Interviewer: A lone tryptophan sits among the helix residues of this site, on a plasmid maintenance system antidote protein from Gammaproteobacteria.

The target is: MTYQQHQPPHVGALIYRTYIEPFEHVSANKIASALGVAPSTFNRLLNGKSDLSPEMAVKLSAVLGGSAESWLRLQESYDLWQARQQVNTQSLRRMKFDEPSMSQAATA

The starting antibody Fv is: VH: EVQLVESGGGLVQPGGSLRLSCAASGYISDFSVIHWVRQAPGKGLEWIGGIIIFLERPIFSPKFKGRFTISADTSKNTAYLQMNSLRAEDTAVYYCARFEWNLEGAYWGQGTLVTVSS VL: DIQMTQSPSSLSASVGDRVTITCRASSSVSKNYLHWYQQKPGKAPKLLIYSASKNQSGVPSRFSGSRSGTDFTLTISSLQPEDFATYYCQQDRALITFGQGTKVEIK

Folding the sequences together gives this model.
Amino acid sequence: MTYQQHQPPHVGALIYRTYIEPFEHVSANKIASALGVAPSTFNRLLNGKSDLSPEMAVKLSAVLGGSAESWLRLQESYDLWQARQQVNTQSLRRMKFDEPSMSQAATA
Amino acid sequence: EVQLVESGGGLVQPGGSLRLSCAASGYISDFSVIHWVRQAPGKGLEWIGGIIIFLERPIFSPKFKGRFTISADTSKNTAYLQMNSLRAEDTAVYYCARFEWNLEGAYWGQGTLVTVSS
Amino acid sequence: DIQMTQSPSSLSASVGDRVTITCRASSSVSKNYLHWYQQKPGKAPKLLIYSASKNQSGVPSRFSGSRSGTDFTLTISSLQPEDFATYYCQQDRALITFGQGTKVEIK
């Protein structure tokens, strides 16, 4: 059984389940304040209504930990899964490219 | 398929330290959470904590905070359990497990035995 | 944190018997984040039921799970020889708790 049978969660769902839901004294508003963003901006991310931007990834790294690169890769995984559900590649064919042209060596 | 292999168990004296490894083979998703669960002889299952490997973000049961630490090496798809100040009651089989984020499955290793005895 | 109280702690039963095991959560579980595991001696636990009532792939239909409020039930409708094992419930959010276990023994 492959992991490809499981829809990856949006980054917002991971943030909620990992950093908010387990703790009585952590709220979305407290995290938004720590990130320096409007609560509405952060809530859209948590609810899957906006994607993770590189700017937000840097902020998440500083406030919640992990690298910004890791945060962006999580968003990428979600985006690719969605794209694979919507894009039919069966009619697409690999393009072939000839070798680049080279000047022929002069023969004496 | 995903397989989990624990290693690093053995005999250790009270007060000692031990580091357990949980190596994941097969593809591990970016949201993989690796958990540590132990089971003392004849006893039930006890959750210790877990970690999201790519974020290196550990979460602990309050019982184990302080003596045990959880870490990960993302390049090796491996999670670690560092156990310090070990006591006789820490004698158990230690499992690592992956619980699917969407609640559709769980994968367990075979466990590694830790014996704390003088 | 949510405590799971599992009952009975053990039971003796014969092949063909209907067996019922209950877990009670100490507070409301807002979603069906409860799972049931079977464990045989010397083996890792095996997932049977996830999300309170859904059978994991390959799990026989004689196993079923249900929920009523904070009470979760695992039922084995007709016990088979391979079902003698210990059963655990597990609450699964970011903080995880297991029930104490129920040992099902041959009579």

How should I read the results?

Designer: Every structure and binding effect here is predicted, not measured. H: and L: mark the antibody's heavy and light chains, each numbered sequentially; unprefixed residues are the target's. Each trial is compared with the parent sequence, the best design so far.

Interviewer: The first trial pairs H:Y27F with H:F54Y. H:Tyr27 has no consistent partner, and H:Phe54 grazes Ser70 and Arg73. What happens?

Designer: Predicted affinity holds about level, and the parent sequence stays. The variant cannot be placed reliably, so its contacts are unknown.

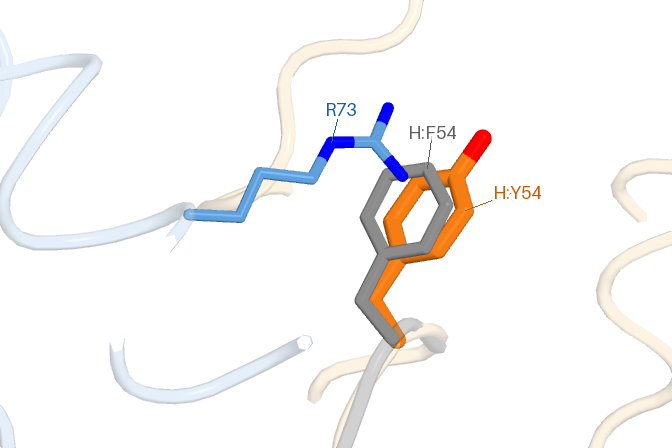
H:F54Y beside Arg73, with the old side chain gray, the new one orange and target residues blue. Only one of the repeated predictions is pictured each time, with dashes for its possible hydrogen bonds; the discussion ignores those that don't recur across predictions.

Interviewer: What about H:R57F with L:Y33R? H:Arg57 rests against Thr18 and Tyr19, while L:Tyr33 makes no lasting contact.

Designer: The modelled interaction gets stronger, and both swaps are kept. H:Phe57 retains those neighbours and adds Phe23. L:Arg33 forms a salt bridge with Glu21, though it lies against the like-charged Arg17. Aromatic packing, charge pairing or both could be responsible.

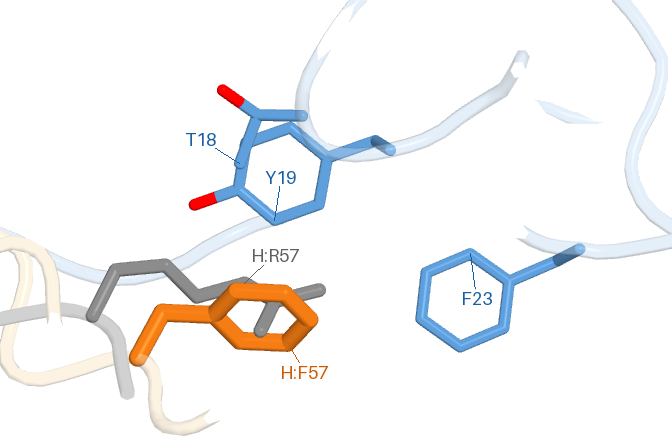
H:R57F with Thr18, Tyr19 and Phe23.

Interviewer: In this parent sequence, H:Tyr27 lies against Thr2 and Gln4. How does H:Y27D fare?

Designer: Predicted affinity falls, so the swap is dropped. The structure is uncertain, but a short carboxylate probably cannot replace the ring's packing.

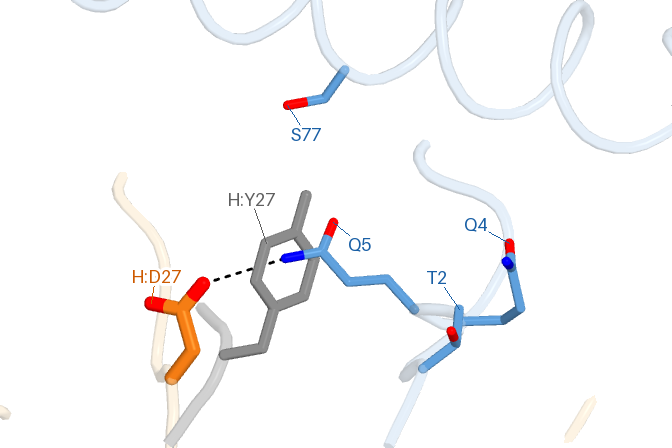
H:Y27D near Thr2, Gln4, Gln5 and Ser77.

Interviewer: And H:F31L, where the phenylalanine touches Pro9 and Leu14?

Designer: The modelled interaction weakens, and phenylalanine stays. No dependable arrangement emerges; leucine may cover this patch less well than a flat ring.

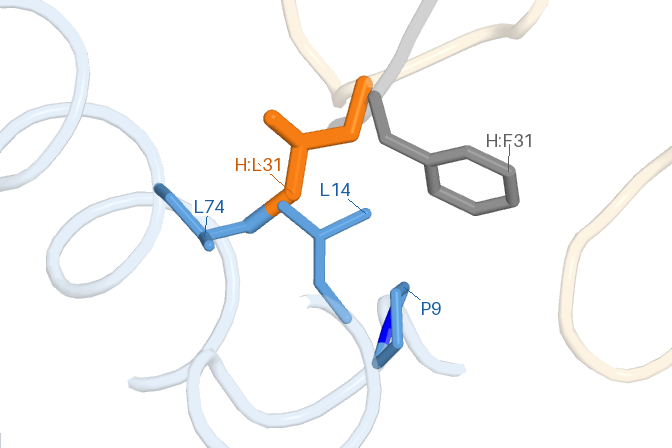
H:F31L among Pro9, Leu14 and Leu74.

Interviewer: H:Leu55 sits against that tryptophan, Trp71. What does H:L55D do?

Designer: Predicted affinity falls sharply, so leucine remains. The new contacts are unresolved, but burying a charge against an aromatic surface would likely cost favorable interactions with water.

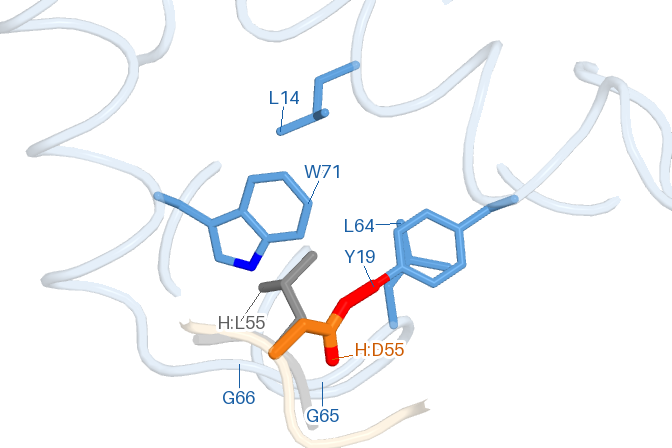
H:L55D with Leu14, Tyr19 and Trp71.

Interviewer: H:Asp30 only brushes Leu74 and Ser77 here. What about H:D30I?

Designer: Predicted affinity is essentially unchanged, and the swap is left out. Isoleucine settles against Arg73 and Leu74, perhaps trading aspartate's polar attraction for comparable packing.

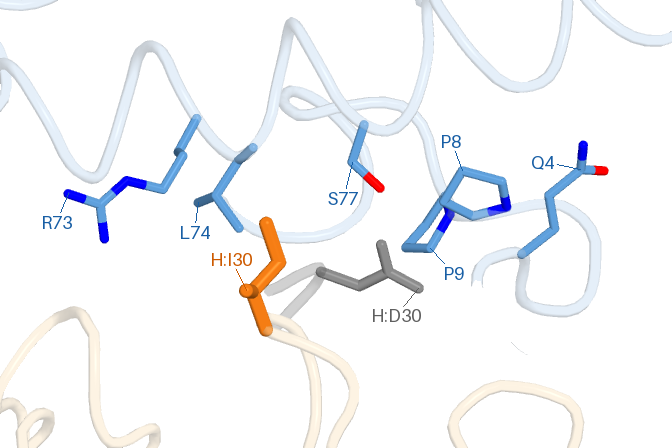
H:D30I near Arg73, Leu74 and Ser77.

Interviewer: L:N32S changes a residue without a regular target partner. What follows?

Designer: Predicted affinity rises, and serine joins the parent sequence. It has no regular partner either. Elsewhere, H:Ile59 gains contact with Pro22 and H:Tyr27 loses Gln4, but the contacts offer no clear explanation.

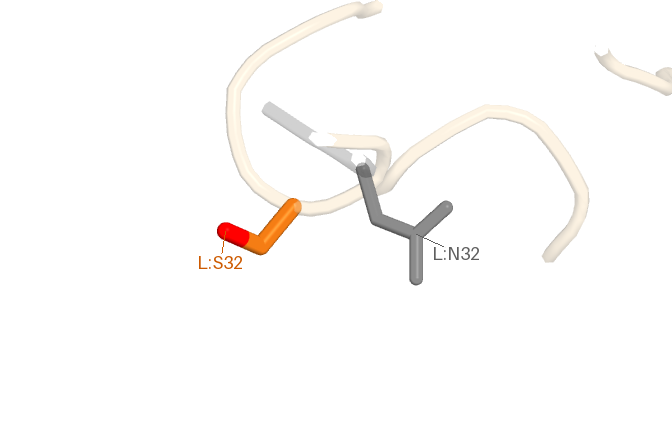
L:N32S, with the old binder overlaid on the new pose and no target residue near enough to draw.

Interviewer: H:Gly105 also lacks a stable contact. How does H:G105D compare?

Designer: The modelled interaction is about as strong, so the parent sequence stands. Aspartate touches His6 and hydrogen-bonds to it, which may merely replace bonds to water.

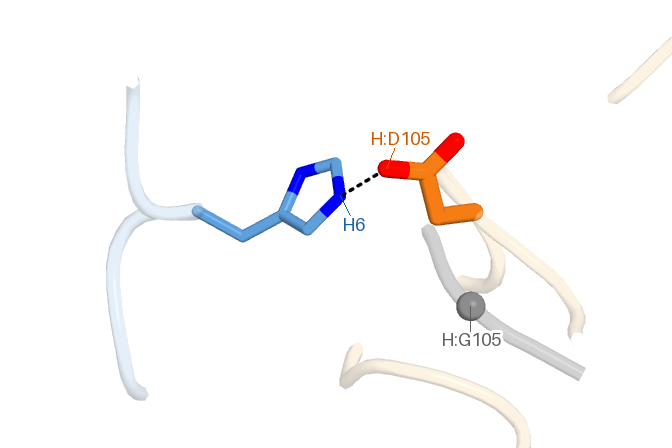
H:G105D beside His6.

Interviewer: H:Phe57 contacts Thr18, Tyr19 and Phe23. What if H:F57Y adds a hydroxyl?

Designer: Predicted affinity falls, and phenylalanine is retained. Tyrosine keeps only Tyr19. L:Arg93 gains a salt bridge with Glu21, but H:Ile59 leaves Pro22, and hydrogen bonds from H:Glu104 to His6 and the L:Ala94 backbone to Glu21 disappear. The hydroxyl may fit poorly and shift the interface.

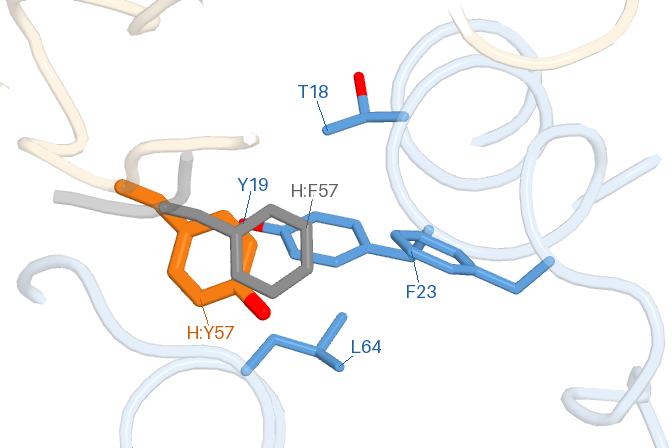
H:F57Y with Thr18, Tyr19, Phe23 and Leu64.

Interviewer: Now take H:D30W with H:E104L. H:Asp30 currently forms a salt bridge with Arg73, and H:Glu104 touches and hydrogen-bonds to His6.

Designer: The modelled interaction gets much weaker, and neither swap survives. Without a trustworthy structure, tryptophan's bulk and the removal of a His6 partner are both plausible causes.

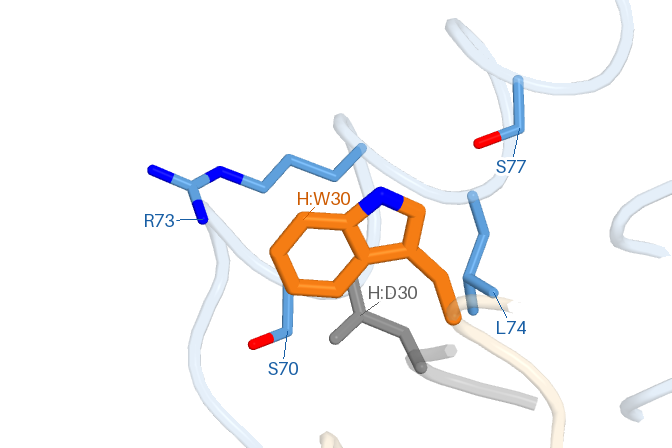
H:D30W near Ser70, Arg73, Leu74 and Ser77.

Interviewer: What about H:I28T with H:L103F? Neither original residue consistently reaches the target.

Designer: Predicted affinity rises, and both carry forward, though neither new residue makes a firm contact. H:Trp101 gains a backbone hydrogen bond to Arg17, while L:Asp92 loses its salt bridge there. The effect may be indirect, and neither swap can take sole credit.

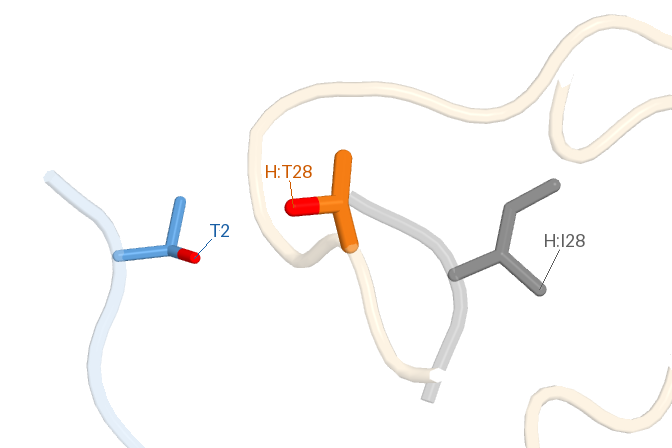
H:I28T beside Thr2.

Interviewer: H:Phe54 now leans on Leu14, Ser70 and Trp71. What comes of H:F54I?

Designer: The modelled interaction strengthens, so isoleucine is adopted. It contacts Ser70, Arg73 and Leu74, with a backbone hydrogen bond to Ser70. H:Asp30 gains a hydrogen bond to Ser77, and H:Leu55 trades Tyr19 for Leu74. The smaller, branched side chain probably seats the loop better against this helix.

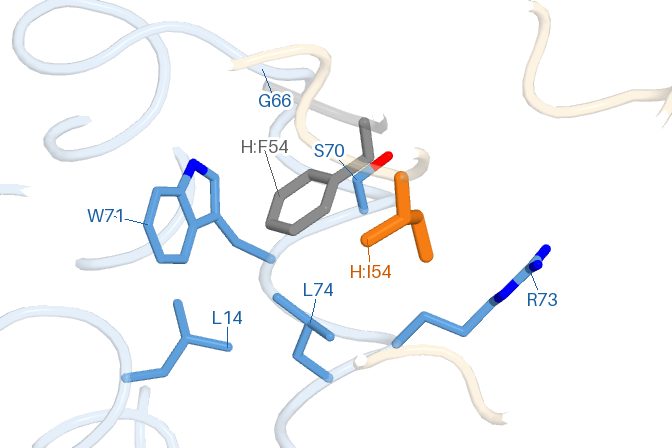
H:F54I among Leu14, Ser70, Trp71, Arg73 and Leu74.

Interviewer: And H:D30L with H:E56D? H:Asp30 pairs with Arg73 and bonds to Ser77; H:Glu56 has no settled contact.

Designer: Predicted affinity hardly moves, and neither is kept. H:Leu30 rests against Arg73, H:Asp56 stays unengaged, H:Ile59 loses Pro22 and H:Glu100 loses His6. The Arg73 salt bridge appears replaceable.

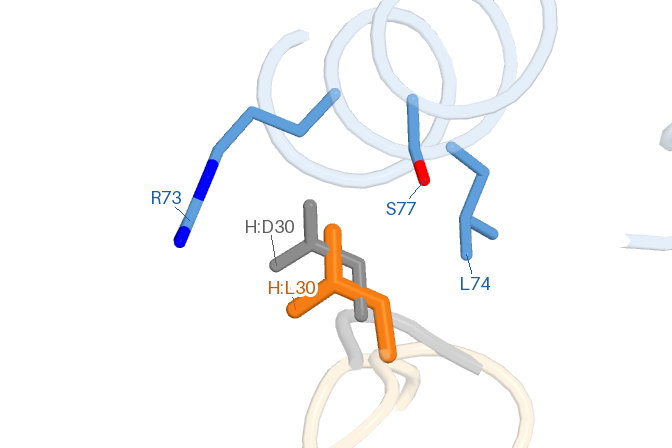
H:D30L with Arg73, Leu74 and Ser77.

Interviewer: This trial combines H:F31L, H:I59E, H:E100Q and H:E104F. H:Phe31 covers Pro8, Pro9, Leu14 and Leu74, H:Ile59 meets Pro22, and both glutamates contact His6.

Designer: Predicted affinity falls steeply, and all are discarded. The binding geometry is uncertain. H:F31L is unfavorable alone, and disturbing the Pro22 and His6 contacts may add to the cost.

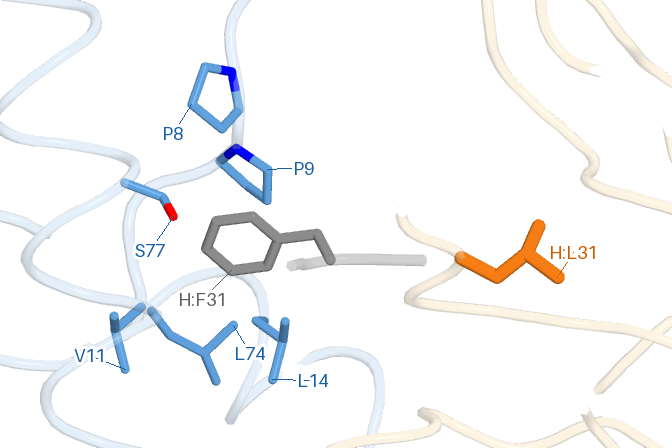
H:F31L near Pro8, Pro9, Leu14 and Leu74, with the variant overlaid on the earlier design's pose.

Interviewer: What about H:Y27F, H:F31Y, H:L55V and L:R93K together? H:Tyr27 touches Tyr3, H:Phe31 covers the same patch, H:Leu55 meets Trp71 and Leu74, and L:Arg93 skims Glu21.

Designer: The modelled interaction becomes far weaker, leaving the parent sequence in place. H:Phe27 has no persistent contact, H:Tyr31 loses Leu14, H:Val55 reaches only Ser70, and L:Lys93 lies against Glu21. The H:Asp30 salt bridge also goes, while H:Phe57 loses Phe23 and H:Ile59 loses Pro22. Valine may be too short for Trp71, though this trial cannot isolate that.

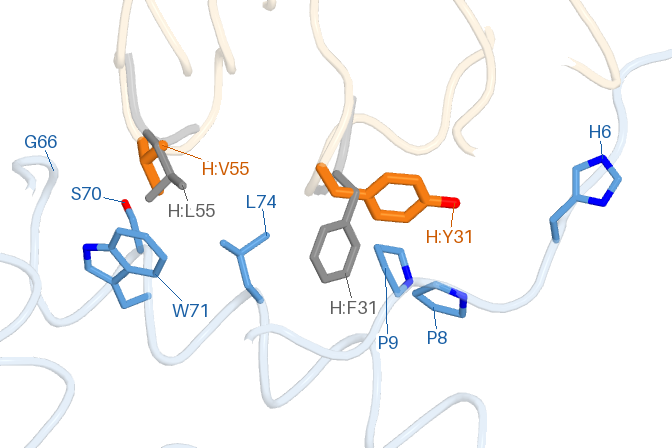
H:F31Y and H:L55V with Pro8, Pro9, Ser70, Trp71 and Leu74.

Interviewer: And H:S29G, H:F31Y, H:G105D and L:K31S? H:Ser29 grazes Gln5, H:Phe31 still covers its patch, and H:Gly105 and L:Lys31 lack regular partners.

Designer: Predicted affinity rises, and all are kept. H:Gly29 brushes Gln4, H:Tyr31 rests on Pro9 and Leu14, H:Asp105 hydrogen-bonds to His6, and L:Ser31 remains unengaged. H:G105D alone is about neutral in an earlier parent sequence, so the source of the gain is unclear.

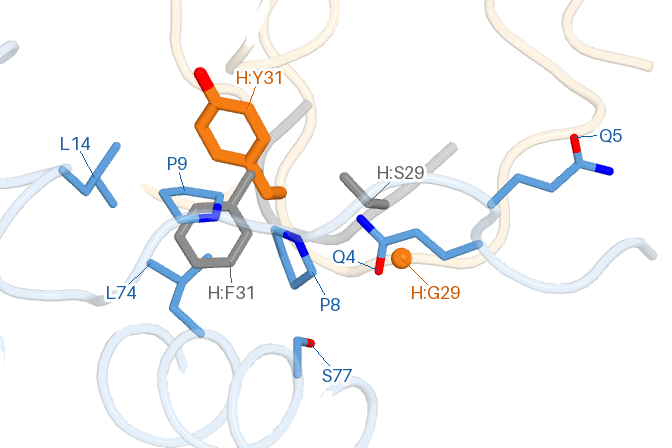
H:F31Y and H:S29G near Gln4, Gln5, Pro9 and Leu14.

Interviewer: Which design is best overall?

Designer: That one, with predicted affinity far above the start and a confidently modelled interface: VH: EVQLVESGGGLVQPGGSLRLSCAASGYTGDYSVIHWVRQAPGKGLEWIGGIIIILEFPIFSPKFKGRFTISADTSKNTAYLQMNSLRAEDTAVYYCARFEWNFEDAYWGQGTLVTVSS VL: DIQMTQSPSSLSASVGDRVTITCRASSSVSSSRLHWYQQKPGKAPKLLIYSASKNQSGVPSRFSGSRSGTDFTLTISSLQPEDFATYYCQQDRALITFGQGTKVEIK

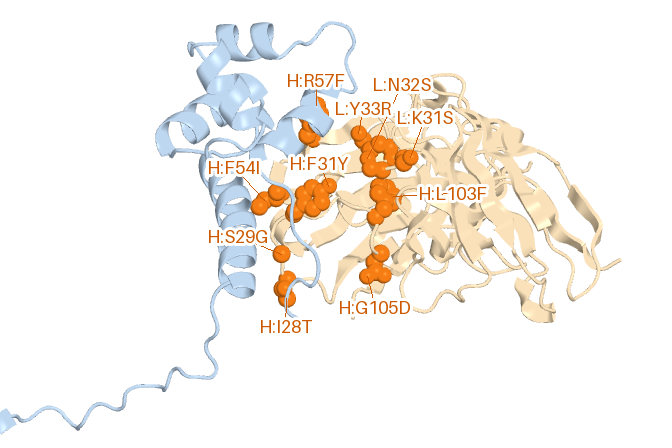
The whole final complex, with the target pale blue, the binder pale orange and side chains that differ from the start as orange spheres.

Interviewer: So what does this target want from a binder?

Designer: The predictions favor a hydrophobic core: H:Leu55 against Trp71, compact H:Ile54 along Ser70, Arg73 and Leu74, H:Phe57 across Thr18, Tyr19 and Phe23, and an aromatic ring at H:31 over Pro9. H:Ile52, H:Ile59 and H:Trp101 extend that packing, though none is tested alone.

Around it, the favored design offers carboxylates at H:104 and H:105 to His6, and L:Arg33 to Glu21. H:30 accepts aspartate, isoleucine or leucine.

The predictions argue against aspartate at H:55 or H:27, leucine at H:31 and tyrosine at H:57. More tentatively, because the evidence comes from combined swaps, they disfavor shortening H:Leu55 or making H:Glu104 hydrophobic.